# Mutating a helical minibinder against 5-hydroxyisourate hydrolase

The starting design is a 69-residue minibinder that lays two helices against 5-hydroxyisourate hydrolase from Orchesella cincta. All structures here are computer models, and all effects on binding are predicted from them rather than measured.

Target sequence: MASNPLTSHVLDTATGKPAVGIPVTLSKFENDVWRQISRKWAFQDTANRLRWTGWKSDIIEEFTPSKYKLTFETLAYYEGRGEKTFYPYIDVIFEIERSEEHYHVPILLSAYGYSTYRGS

Starting binder sequence: SKKIAELEEEIEELKFNIKQAKKHLKKYQAIGSPAAKRLAKEAKQDIKNKKKRLKEVKKELKEEIAANQ

On the binder's first helix, Glu9, Phe16 and His24 rest against target Trp55, Phe43 and Trp41, respectively. Binder Lys27 and Tyr28 hydrogen-bond to the target backbone, while Ile31 and the loop residue Ser33 meet a target helix at Glu79. From the second helix, Leu39 touches target Pro23 and Trp41, and Glu42 forms a salt bridge with target Arg39. Mutations always refer to the binder.

1. Glu10→Asp/Lys27→Tyr changes a residue that grazes target Lys56 and another that bonds to the backbone of target Val20. Predicted binding is essentially unchanged, so the starting design remains the current lead. Asp10 forms a salt bridge with Lys56, and Tyr27 keeps the backbone bond while reaching target Gly21 and Phe43. Binder Phe16 loses Phe43, which may offset these gains.

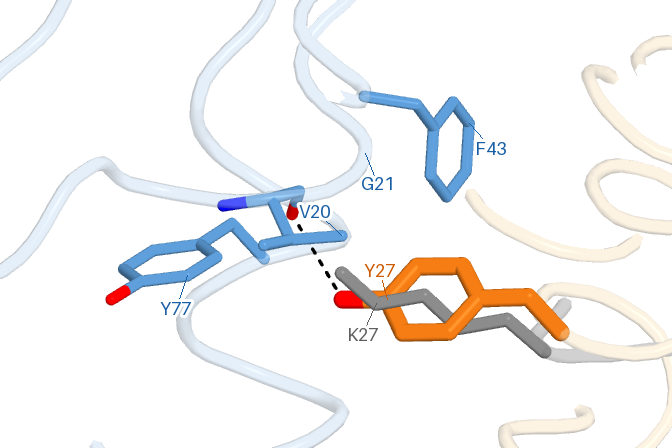
Lys27→Tyr beside target Val20, Gly21 and Phe43, with the old side chain gray, the new one orange and target residues blue. Throughout, dashed lines are the polar contacts of just the one model drawn; a bond that most other predictions lack is treated as absent in the text.

2. Ala21→Leu/His24→Phe alters the first helix, where the alanine has no lasting contact and the histidine lies on target Trp41. The pair is predicted to strengthen binding greatly and is carried forward. Leu21 reaches Trp41, while Phe24 spans target Val20, Gly21, Trp41 and Phe43. Binder Asn17 also meets Phe43, and binder Asp46 hydrogen-bonds to Trp41. Fuller burial of this aromatic patch probably helps, though neither mutation can be credited alone.

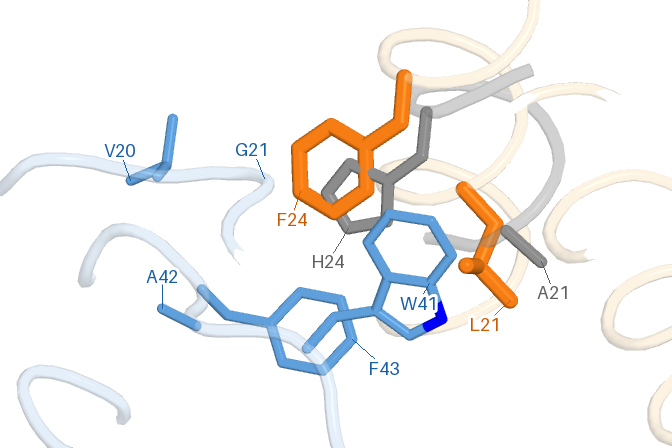
Ala21→Leu/His24→Phe with target Val20, Gly21, Trp41 and Phe43.

3. Lys50→Leu replaces a second-helix residue that makes no sustained contact with the target. It is predicted to strengthen binding and joins the current lead. The leucine makes no such contact either. Elsewhere, binder Ala35 gains target Leu75, and binder Leu39 trades target Trp41 for Glu73 and Ala76, but the contacts do not clearly explain the improvement.

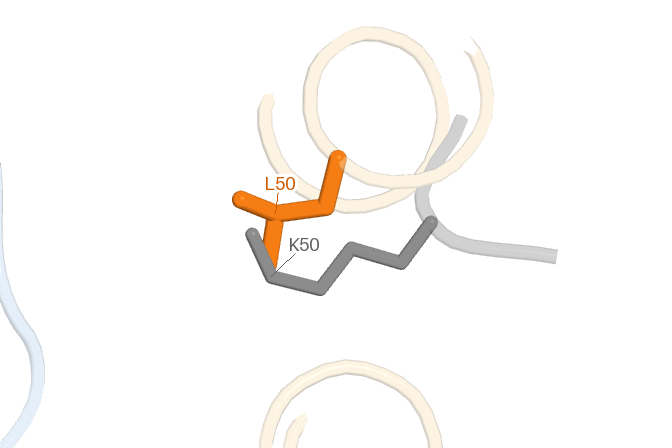
Lys50→Leu, with no target residue near enough to draw.

4. Phe16→Tyr/Leu39→Val changes a ring lying on target Phe43 and a leucine touching target Pro23, Glu73 and Ala76. Binding is predicted to strengthen, and both mutations are kept. Tyr16 stays on Phe43, while Val39 sits on Pro23 and Trp41. The shorter, branched side chain may fit these strand residues better, although the tyrosine could also contribute. The gain comes despite binder Glu42 losing its salt bridge.

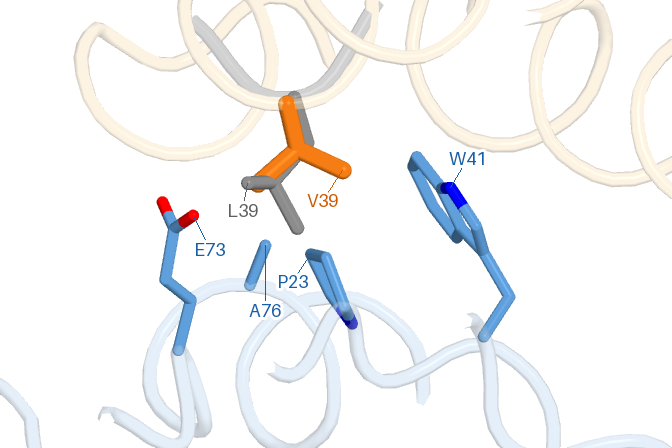
Leu39→Val among target Pro23, Trp41, Glu73 and Ala76.

5. Tyr28→Glu/Glu42→Lys involves both helices. The tyrosine bonds to the backbone of target Gly21 and touches Ala76, while the glutamate lies against target Arg39, near the similarly charged Glu73. The change is predicted to weaken binding sharply. The variant cannot be placed reliably on the target, so its contacts are unknown. Losing the ring, or bringing a positive charge beside Arg39, could be responsible.

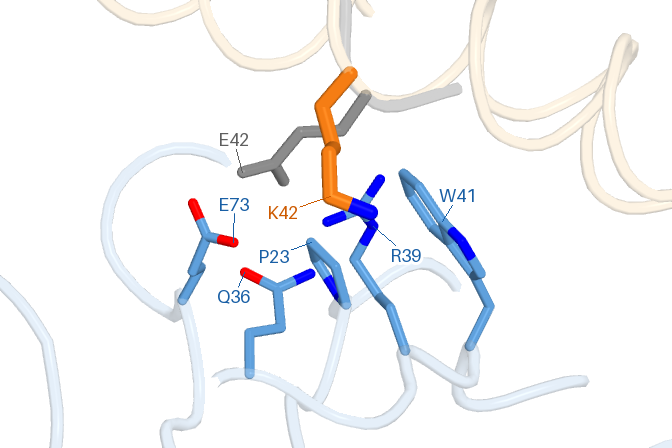
Glu42→Lys, overlaid on the earlier design's pose, near target Arg39, Trp41 and Glu73.

6. Ala35→Asn/Val39→Phe enlarges two second-helix residues, the first touching target Leu75 and the second target Pro23 and Trp41. Predicted binding weakens greatly. Asn35 still meets Leu75, but Phe39 leaves Trp41 for target Glu73 and Ala76. A polar amide may suit the leucine poorly, and the ring may be too bulky for the valine's place.

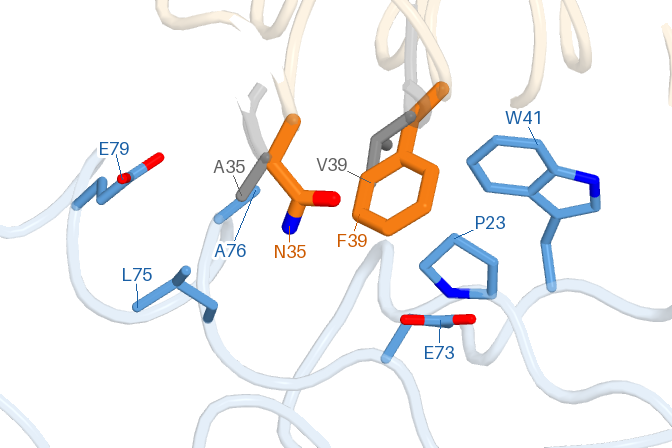
Ala35→Asn/Val39→Phe with target Pro23, Trp41, Glu73, Leu75 and Ala76.

7. Tyr16→Ser/Asp46→Met replaces the ring on target Phe43 and an aspartate that both pairs with target Arg39 and hydrogen-bonds to Trp41. Together they are predicted to weaken binding severely, and no dependable bound arrangement emerges. Serine covers little surface and methionine cannot form a salt bridge, so either loss could matter.

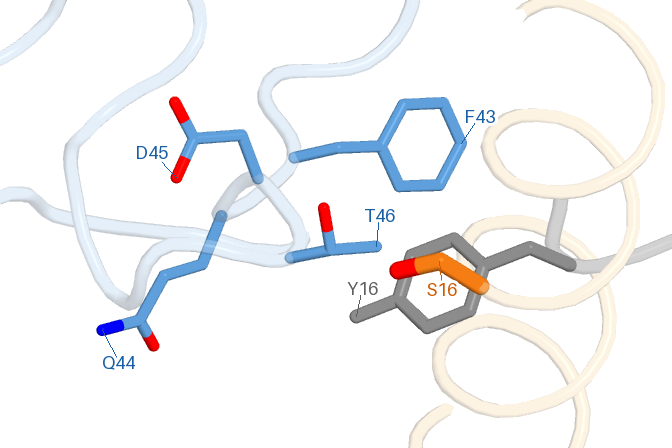
Tyr16→Ser beside target Phe43, Gln44 and Asp45.

8. Ala43→Trp puts a large ring where a methyl group touches target Trp41. This single mutation is predicted to weaken binding greatly. The tryptophan reaches target Gly21, Pro23 and Trp41, but binder Phe24 loses Trp41 and binder Ile31 loses target Glu79. The added bulk probably disturbs the surrounding fit, so a side chain that touches more of the target need not be an improvement.

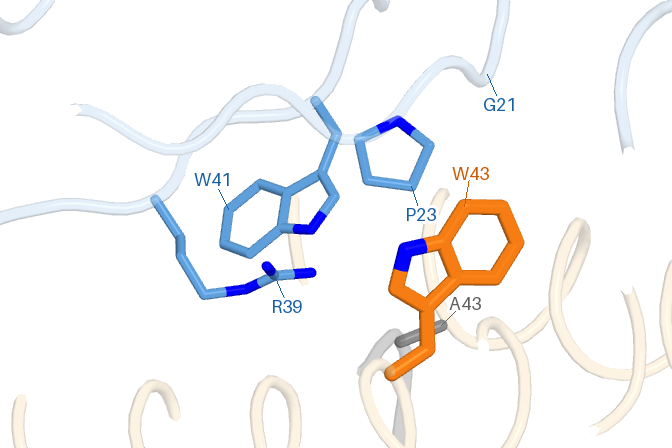
Ala43→Trp with target Gly21, Pro23, Arg39 and Trp41.

9. Ile31→Val shortens a side chain resting on Glu79 and Gly80 of the target helix. Predicted binding stays about level, and the current lead stands. Val31 retains only Glu79, suggesting that the Gly80 contact contributes little.

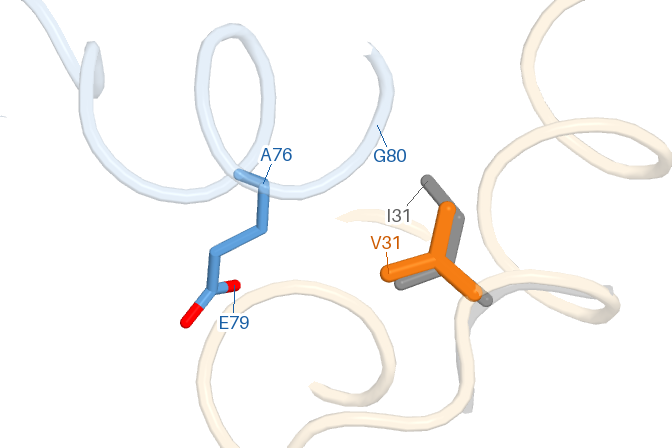
Ile31→Val beside target Ala76, Glu79 and Gly80.

10. Asn17→Glu/Gln20→Met exchanges two amides that lie against target Phe43. Little change in binding is predicted, and neither mutation is adopted. Both new side chains still touch Phe43, so these positions seem to tolerate varied chemistry, unless opposing effects cancel.

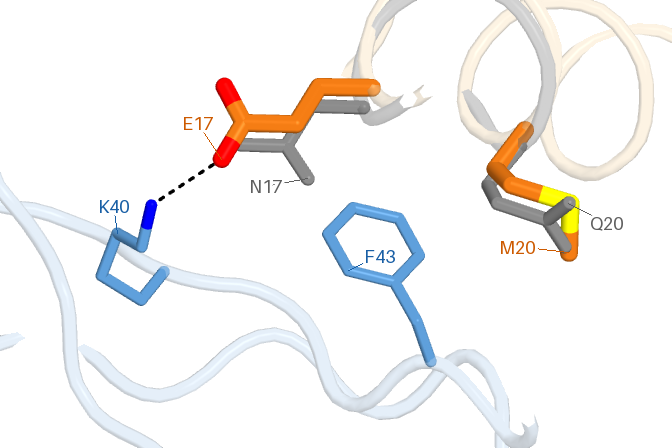
Asn17→Glu/Gln20→Met near target Lys40 and Phe43.

11. Leu21→Ile moves the branch point of a side chain on target Trp41. Binding is predicted to remain much the same, so leucine stays. Ile21 touches both Trp41 and target Phe43, while binder Phe24 loses Trp41. The two isomers appear to offer comparable ways of covering the patch.

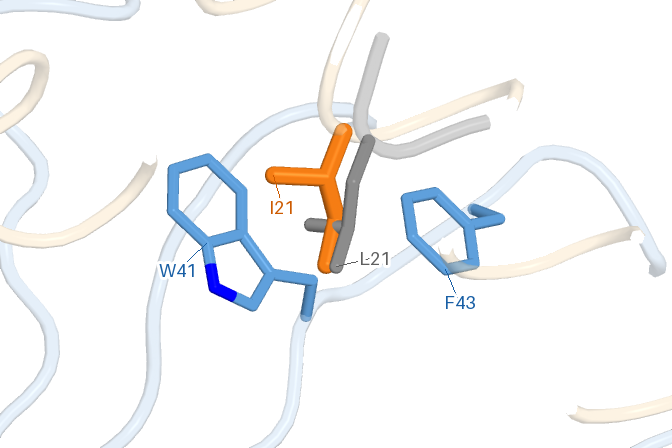
Leu21→Ile with target Trp41 and Phe43.

12. Glu42→Gln/Asp46→Glu modifies both acids next to target Arg39, of which Asp46 supplies the salt bridge and a hydrogen bond to target Trp41. These conservative changes are predicted to weaken binding greatly. Gln42 touches Arg39 and Trp41 and bonds to target Glu73, but Glu46 merely rests on Trp41, with both polar links gone. Aspartate's shorter reach may be what positions the charge, though this pair does not isolate it.

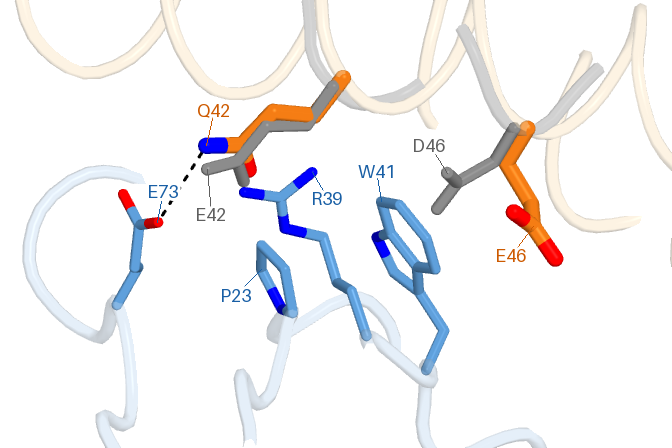
Glu42→Gln/Asp46→Glu with target Arg39, Trp41 and Glu73.

13. Tyr28→Ala/Glu42→Ile replaces the tyrosine at target Gly21 and Ala76 and the glutamate against target Arg39. The result is predicted to weaken binding. Ile42 lies on target Pro23, Arg39 and Trp41, whereas Ala28 has no stable contact. The new packing probably cannot repay the loss of the tyrosine, the negative charge, or both.

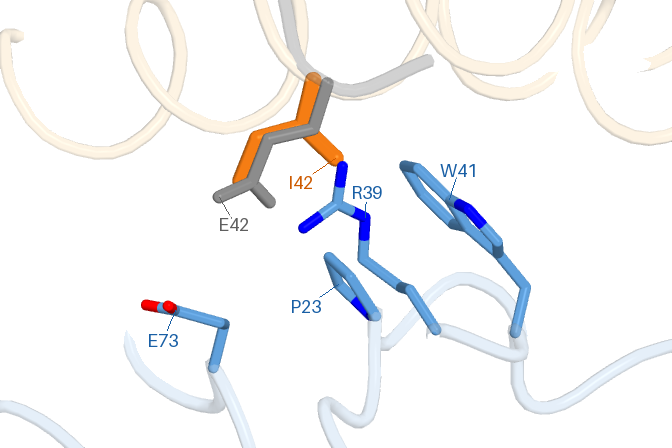
Glu42→Ile among target Pro23, Arg39, Trp41 and Glu73.

14. Phe24→Tyr/Arg53→Lys adds a hydroxyl to the ring spanning target Val20, Gly21, Trp41 and Phe43, and swaps a basic residue with no regular target partner. Predicted binding holds about steady, and the current lead is retained. Tyr24 loses only Trp41, while binder Tyr16 gains a bond to the backbone of target Gln44. Either six-membered ring seems acceptable at position 24.

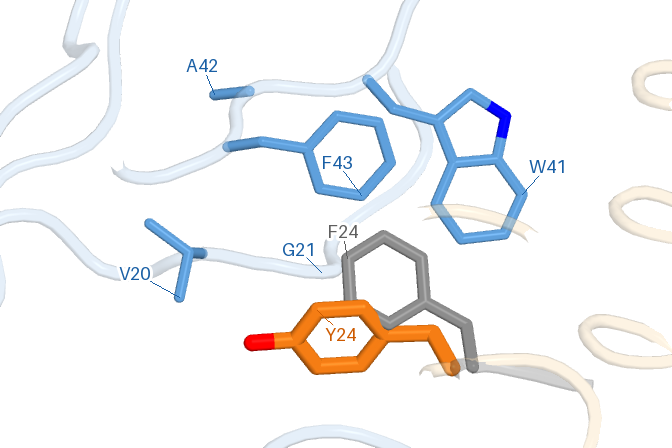
Phe24→Tyr with target Val20, Gly21, Trp41 and Phe43.

15. Phe24→Leu/Val39→Leu replaces that same central ring and the valine on target Pro23 and Trp41. Binding is predicted to weaken. Leu24 no longer reaches target Val20, and Leu39 shifts from Trp41 to target Glu73 and Ala76, as phenylalanine did there. This fits a preference for a broad ring at 24 and a compact residue at 39, without separating the two.

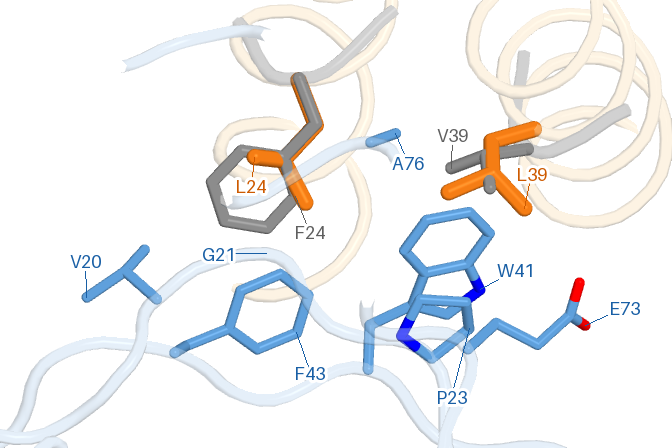
Phe24→Leu/Val39→Leu with target Val20, Pro23, Trp41, Phe43, Glu73 and Ala76.

16. Leu21→Phe/Arg38→His changes the leucine on target Trp41 and an arginine that forms a salt bridge with target Glu73. The combination is predicted to weaken binding. Phe21 touches target Trp41 and Phe43, while His38 makes only a hydrogen bond to Glu73. Since histidine is mostly uncharged, the lost charge pair is a plausible cause, though bulk at 21 may also count.

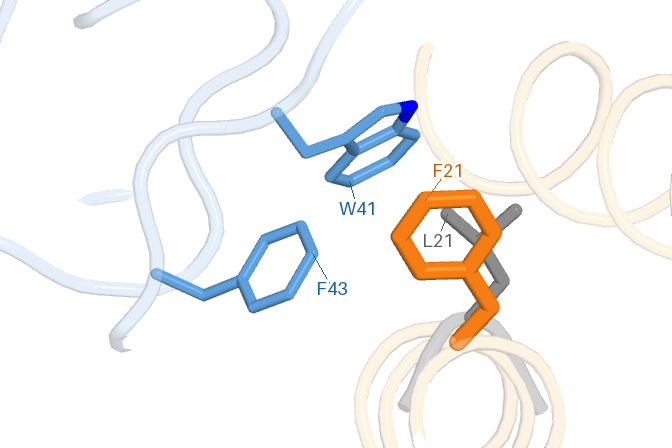
Leu21→Phe beside target Trp41 and Phe43.

The best design overall comes from trial 4 and carries Phe16→Tyr/Ala21→Leu/His24→Phe/Leu39→Val/Lys50→Leu. Its interface is modelled with confidence, and it is predicted to bind far more strongly than the starting design.

Final binder sequence: SKKIAELEEEIEELKYNIKQLKKFLKKYQAIGSPAAKRVAKEAKQDIKNLKKRLKEVKKELKEEIAANQ

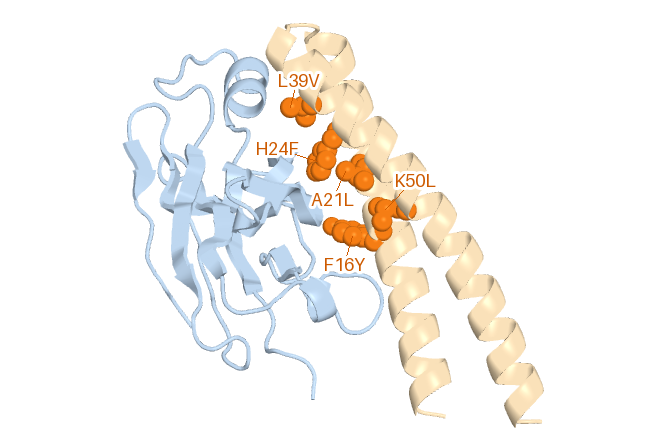
The final complex, with the target pale blue, the binder pale orange and side chains that differ from the start as orange spheres.

The predictions favor a binder that covers target Trp41 and Phe43 with hydrophobic side chains: an aromatic ring at binder position 16, leucine or isoleucine at 21, and phenylalanine or tyrosine at 24. On the second helix, they favor small residues at 35, 39 and 43, along with Leu50 for reasons that remain unclear. Around this core, the preferred designs keep binder Tyr28 bonded to the backbone of target Gly21, Arg38 paired with target Glu73, and Asp46 linked to target Arg39 and Trp41. Binder positions 17, 20 and 31 appear more forgiving. The clearest thing to avoid is a bulky ring at binder position 43. Paired mutations also argue against enlarging Val39, removing Tyr28 or disturbing the charges at 38, 42 and 46.